# Replacements in a nanobody designed against an Spx/MgsR family transcriptional regulator

Target, a transcriptional regulator of the Spx/MgsR family: MSYLFVEYPKCTTCKRAKKWLDDHEVDYEDRHIVEKNPTAEELQKWIEKSELPIKKFFNTSGILYKEMNLSQKLKTLSEEEQIELLATNGMLVKRPILVGEDFVLVGFRDEAVWKETLKVNND

Starting nanobody (numbered sequentially, not by an antibody scheme): QLQLVESGGGLVQAGGSLRLSCTASGSTNSMGWFRQGPGKEREFVAYILLGSGDIYYADSVKGRFTISRDNAKNTLYLQMNSLKSEDTAVYYCAAVYKRNGRLYRVWGKGTRVTVSS

In silico complex, binder last:
Amino acid sequence: MSYLFVEYPKCTTCKRAKKWLDDHEVDYEDRHIVEKNPTAEELQKWIEKSELPIKKFFNTSGILYKEMNLSQKLKTLSEEEQIELLATNGMLVKRPILVGEDFVLVGFRDEAVWKETLKVNND
Amino acid sequence: QLQLVESGGGLVQAGGSLRLSCTASGSTNSMGWFRQGPGKEREFVAYILLGSGDIYYADSVKGRFTISRDNAKNTLYLQMNSLKSEDTAVYYCAAVYKRNGRLYRVWGKGTRVTVSS
């Protein structure tokens, strides 16, 4: 099984997640979040599959998020409009993202979520 | 398949102005401008959500650039005033449109803007 790993190579969190995947011998396709940024169609599907609030897909600590004043603006935008914004620039999108057949994981703050989802702990 | 055609790029002296145009071949949900300078990554310039009418600008262009549209022509404009040498870039139009419940993004080919001192 090969997963899709969407990441920004210069991001420290992405580097940690990539090392974690490699250390646990997880097969994945590596995709650059800026050079091959997520499309509106992909984001729509990933958000549905993740069952997470759409805000979790925004890079809320990023410079672009702050420059666009999205902390206020998102309160008034529809989910469709938020997906349109996410699709404009990969730097708006929270990273890393791991896409599987039955899951989408966003961010790598707590590796325990990744361990449980991938069942790598005892296999 | 939606197509975007940019125009209006060219050579201009610092302090000058240009107006870029982007015409879409059909209806769009949102449109905007990005740019890529020499040796740099593509960066956000300005964007409009056509449903809400909300407009966003990068900090580097606020007060100098204005995004607008002509609804009848499906055309987006970028008025660039007080141009600086650091505004030199290829400017790309981008749009998102909806088809059969799905959202798609497209890019234009780009139009070059060169600001000379």

Every statement about binding, like every structure, came from a computed prediction of the interface and was not measured.

1. Y56Q reduced predicted binding relative to the starting nanobody, which served as the template. The replacement exchanged an aromatic ring on the strand following the binder's CDR2 loop for a flexible polar amide. Neither version was placed on the target with confidence, so the loss could not be traced to a contact.

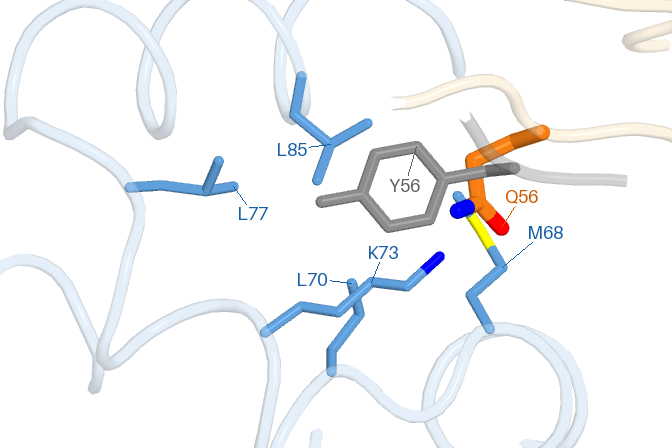
Y56Q with target Met68, Lys73 and Leu85, with the old side chain in gray, the new one in orange and target residues in blue. The close-ups each come from a single predicted structure, whose polar contacts are dashed; the discussion ignores those that don't recur across predictions.

2. Predicted binding was reduced for S30A+G51A+R102T. The mutant lost a hydroxyl in CDR1, gained a methyl group in CDR2 and gave up a positive charge in CDR3. Its position on the target was uncertain, and the effects of the three replacements could not be separated.

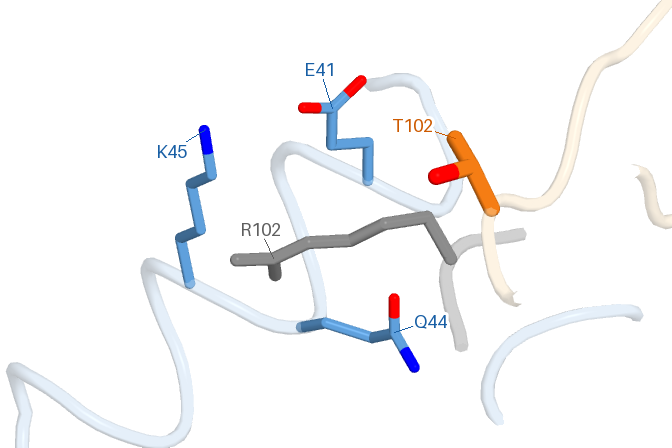
R102T with target Glu41, Gln44 and Lys45.

3. Y56V reduced predicted binding. Valine kept binder position 56 hydrophobic and generally suits a β-strand, but it is much smaller than tyrosine. No reliable contacts were available, although the result suggested that hydrophobicity alone could not stand in for the ring.

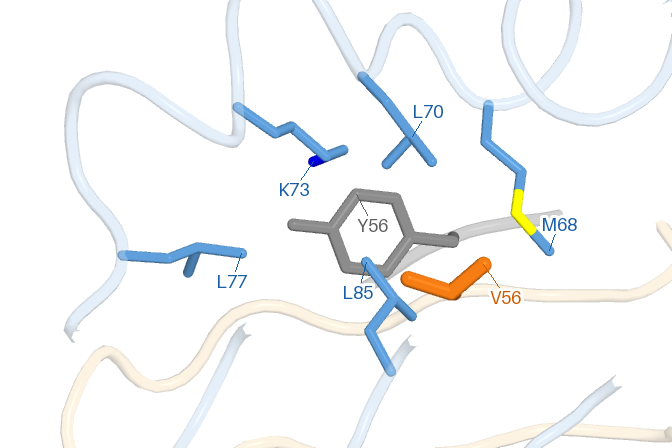
Y56V with target Met68, Lys73 and Leu85.

4. With Y47R, predicted binding was reduced. An aromatic residue on the strand leading into the binder's CDR2 became a long, positively charged one. The loss of a flat packing surface may have mattered, but the modelled complex was too uncertain to show this.

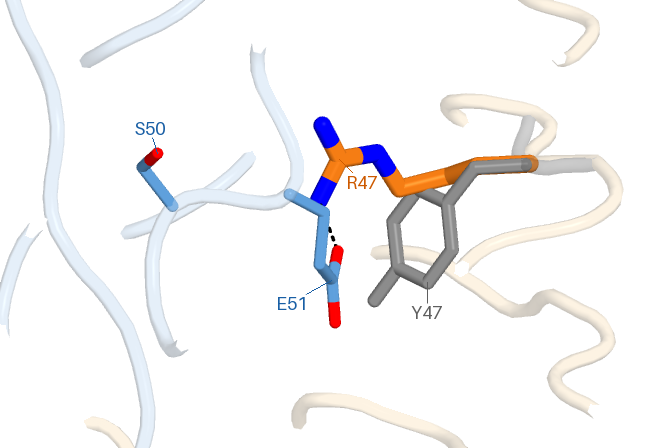
Y47R with target Ser50 and Glu51, with the old binder laid onto the new pose.

5. The L49Y mutant showed reduced predicted binding. A branched aliphatic side chain in the binder's CDR2 gave way to a larger ring with a polar tip. Neither model had a dependable orientation, so it remained unclear whether size or polarity was responsible.

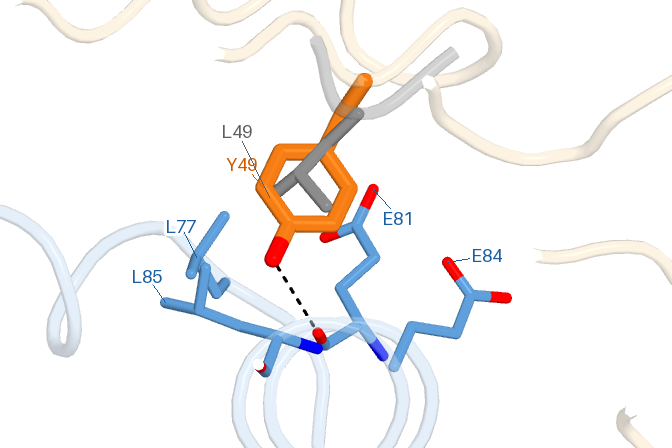
L49Y with target Leu77, Glu81, Glu84 and Leu85.

6. G101Q left predicted binding essentially unchanged. Adding a side chain at this CDR3 position brought no evident benefit or cost to a binder that still lacked a well-defined placement. The template kept Gly101.

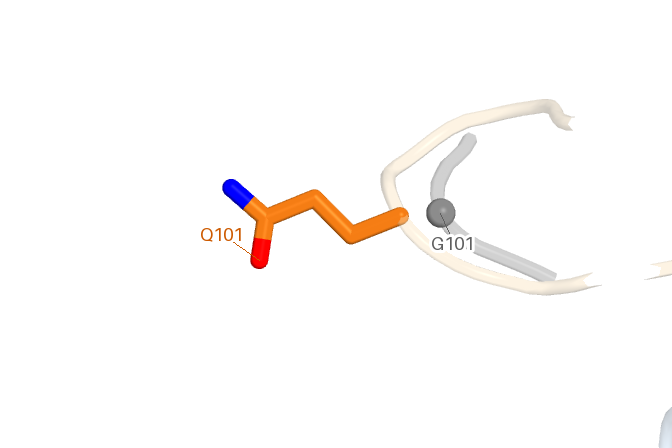
G101Q, with no target residue near enough to be drawn.

7. Y56D reduced predicted binding. It put a short, negatively charged side chain at binder position 56, and the model again offered no trustworthy contacts. Since an amide, a small hydrophobe and an acid had each fared worse than tyrosine, the simplest inference was a preference for the large aromatic ring.

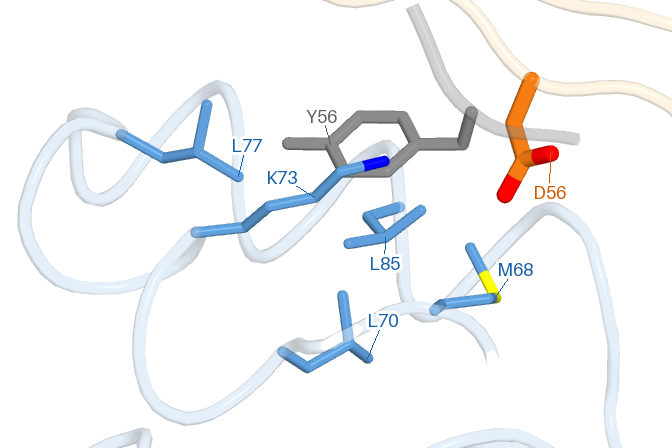
Y56D with target Met68, Lys73 and Leu85.

8. Predicted binding was reduced by S30H. The small serine in the binder's CDR1 became a bulkier imidazole-bearing residue. Crowding was a possible cause, though neither complex was defined well enough to confirm it.

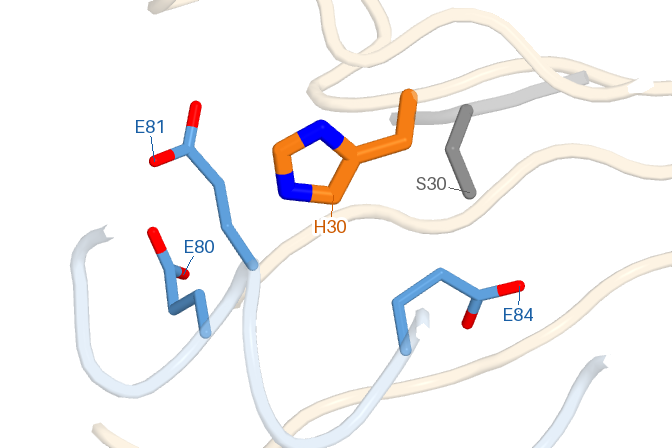
S30H with target Glu80, Glu81 and Glu84.

9. D54P gave reduced predicted binding. Proline removed both a negative charge and a backbone NH from the binder's CDR2, and it restricts the shapes a loop can take. The uncertain models could not distinguish these effects, and the starting nanobody remained the template.

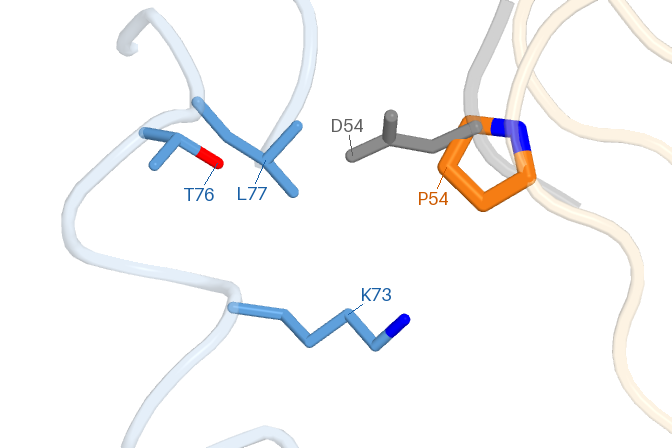
D54P with target Lys73, Thr76 and Leu77.

10. G51E+R102Y+R105F improved predicted binding, and for the first time the binder took up a confidently modelled position. Binder Glu51 lay against target Glu81 despite their like charges. In CDR3, Tyr102 only grazed target Gln44 and Lys45, and Phe105 made marginal contact with target Ala87. These contacts did little to explain the gain, and no single replacement could be credited. All three were carried into the new template.

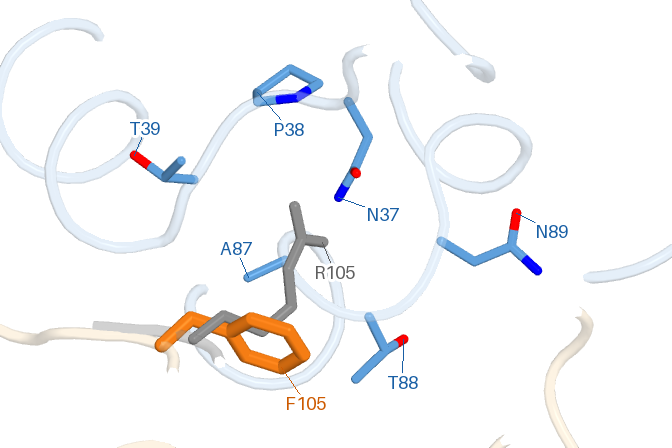
R105F with target Thr39, Ala87, Thr88 and Asn89.

11. F105Q greatly improved predicted binding. Whereas binder Phe105 had scarcely reached target Ala87, Gln105 formed a hydrogen bond to the backbone of target Ala40. An amide able to pair with the main chain probably suited this spot better than a ring with little to rest on. Elsewhere, binder Val96 gained packing against target Ala40, as did binder Glu41 against target Glu35. Binder Asn29 lost its hydrogen bond to target Glu84, and binder Leu103 lost a main-chain hydrogen bond with target Glu41. The mutant became the template.

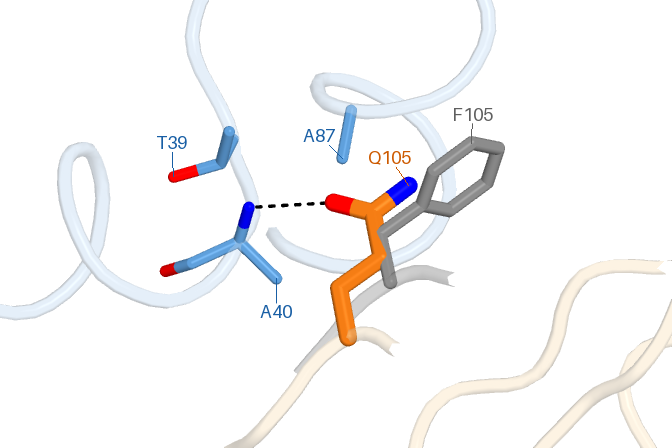
F105Q with target Thr39, Ala40 and Ala87.

12. For Y56D+V96H+Q105Y, predicted binding was sharply reduced, and the binder could no longer be placed reliably. In the template, Tyr56 had rested against target Met68, Lys73 and Leu85, whose nonpolar portions would suit a ring better than a short carboxylate. Binder Val96 had fitted against target Ala40 and Glu84, and Gln105 had bonded to the backbone of that alanine. Y56D had been unfavorable alone in the starting nanobody, but any of the three replacements could have contributed here.

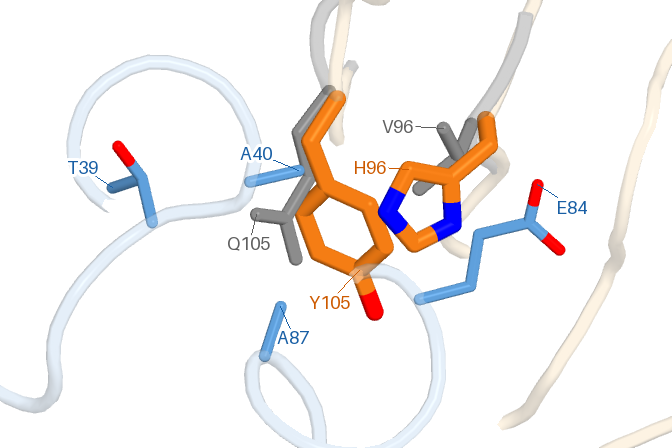
V96H+Q105Y with target Thr39, Ala40, Glu84 and Ala87, with the mutant laid onto the template's pose.

13. S30R+Y56I+Y104S strongly reduced predicted binding. Binder Ser30 had lain against target Glu84 and hydrogen-bonded to it, Tyr56 had covered the patch around target Met68, and Tyr104 had leaned on target Glu41. The mutant had no dependable orientation. Removing two aromatic surfaces while enlarging a closely held serine plausibly disturbed several parts of the interface, although their shares were not resolved.

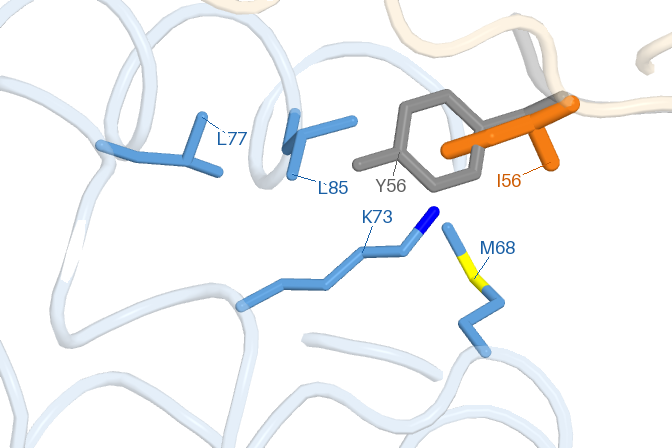
Y56I with target Met68, Lys73, Leu77 and Leu85, with the mutant laid onto the template's pose.

14. Predicted binding was greatly reduced by E51R+V96T+Q105R. Binder Glu51 had sat beside target Glu81, so charge alone would have favored arginine there. However, the mutant also made Val96 more polar where it had met target Ala40 and Glu84, and removed the Gln105 amide that bonded to the target backbone. The resulting complex was poorly defined, and the effect of the charge reversal by itself remained unknown.

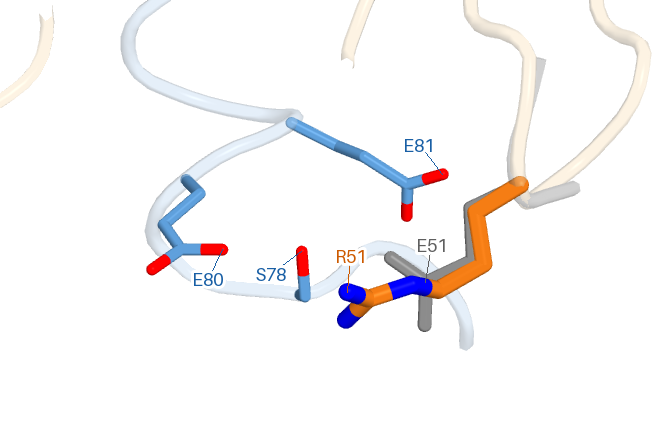
E51R with target Ser78, Glu80 and Glu81.

15. S30K reduced predicted binding by a large margin. Binder Ser30 had made close contact and a hydrogen bond with target Glu84. Lysine could in principle have formed a salt bridge to that glutamate, yet the binder lost its well-defined placement. Together with the earlier histidine result, this suggested that limited room mattered more at position 30 than complementary charge.

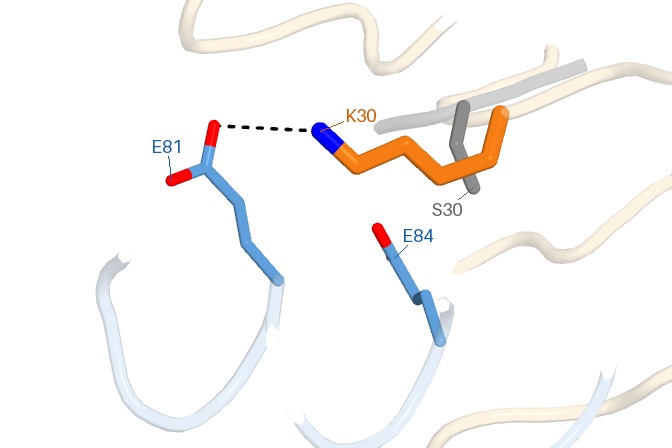
S30K with target Glu81 and Glu84.

16. The S52N mutant had reduced predicted binding. Ser52, in the binder's CDR2, had hydrogen-bonded to target Glu81 through both its backbone and its hydroxyl, whereas Asn52 only brushed target Leu77 and Glu81. Packing was also lost between binder Glu51 and target Glu81, and between binder Glu41 and target Glu35. The longer amide apparently could not reproduce the compact geometry with which serine held the glutamate.

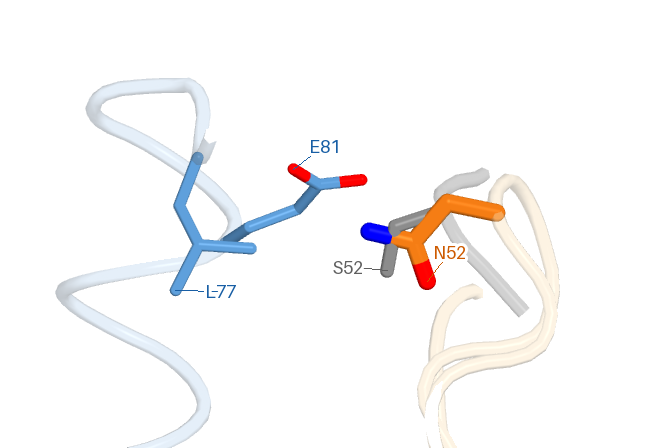
S52N with target Leu77 and Glu81.

17. With L103S, predicted binding was strongly reduced. Leu103, in the binder's CDR3, had nestled against target Gln44 and Ile83 while its backbone bonded to Gln44. Ser103 kept only glancing contact with target Ala40, Glu41 and Gln44. Binder Val96 and Glu41 lost their packing on target Ala40 and Glu35, while binder Phe44, Asp59 and Gln105 came against target Met68, Glu67 and Ala87, respectively. These scattered changes suggested that the leucine was a hydrophobic anchor without which the binder shifted.

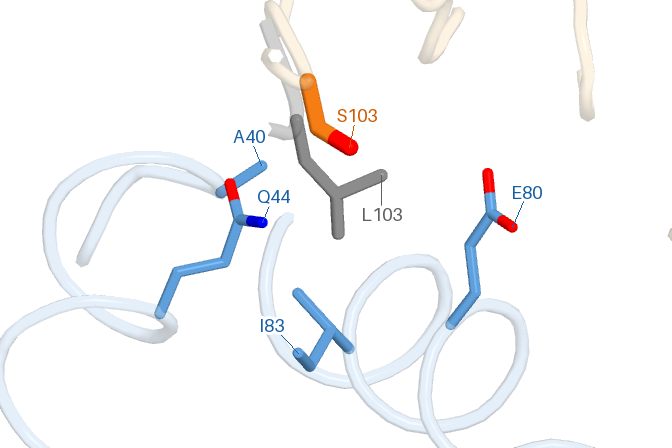
L103S with target Ala40, Gln44, Glu80 and Ile83.

18. S30G improved predicted binding. The hydrogen bond from the binder's Ser30 side chain to target Glu84 gave way to one from the Gly30 backbone. Binder Tyr47 gained both packing and a hydrogen bond with the same glutamate, and binder Phe44 settled against target Thr88. Removing the side chain probably allowed a closer fit to this helix, consistent with the poor results for histidine and lysine. The replacement was kept.

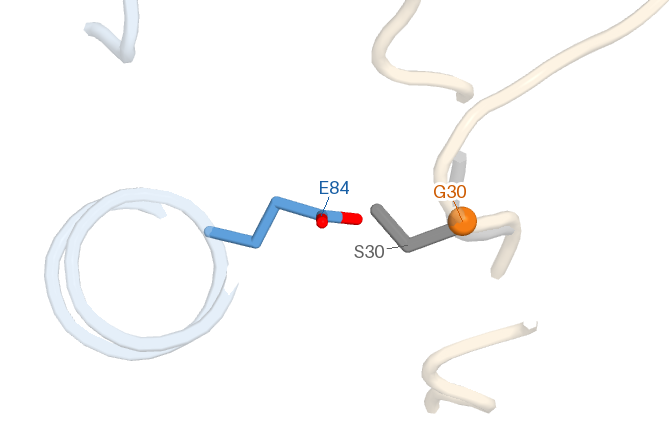
S30G with target Glu84.

The best design overall was mutant 18, which carried S30G+G51E+R102Y+R105Q relative to the starting nanobody. Its predicted binding was greatly improved over the start, and its interface was modelled with confidence.

Final sequence: QLQLVESGGGLVQAGGSLRLSCTASGSTNGMGWFRQGPGKEREFVAYILLESGDIYYADSVKGRFTISRDNAKNTLYLQMNSLKSEDTAVYYCAAVYKRNGYLYQVWGKGTRVTVSS

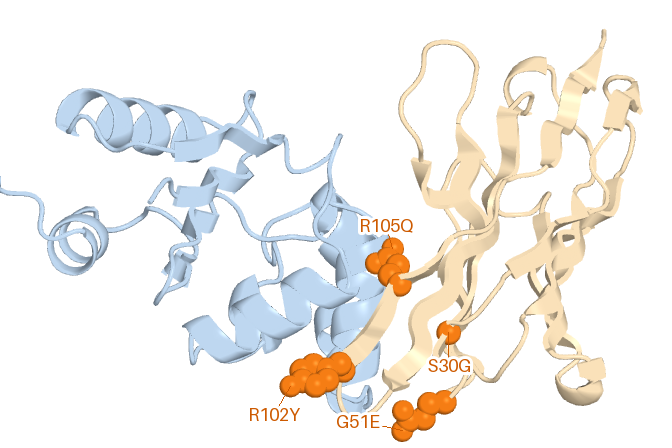
The whole final complex, with the target in pale blue, the binder in pale orange and the side chains that differ from the start as orange spheres.

Taken together, the predictions favored a binder that fitted closely against the acidic target helix bearing Glu80, Glu81 and Glu84, using small residues and hydrogen bonds. Glycine was preferred at binder position 30, bonding to target Glu84 alongside binder Tyr47, and serine at position 52, bonding to target Glu81. Nonpolar packing came from an aromatic ring at binder position 56, against target Met68, Lys73 and Leu85, and from leucines at 49 and 103, the first against target Leu77 and Leu85 and the second against target Gln44 and Ile83. At binder position 105, a glutamine that reached the backbone of target Ala40 was much preferred to phenylalanine. Binder Asp54 and Lys98 formed modelled salt bridges with target Lys73 and Glu80, respectively, although Lys98 was never varied. Binder Glu51 and Tyr102 were retained without evidence of their individual value.

The predictions disfavored bulky residues at binder position 30, smaller nonaromatic residues at 56, serine at 103, asparagine at 52, tyrosine at 49 and proline at 54. They also gave no support to adding positive charge simply because the site was acidic, since every mutant that introduced lysine or arginine, alone or with other replacements, had reduced predicted binding.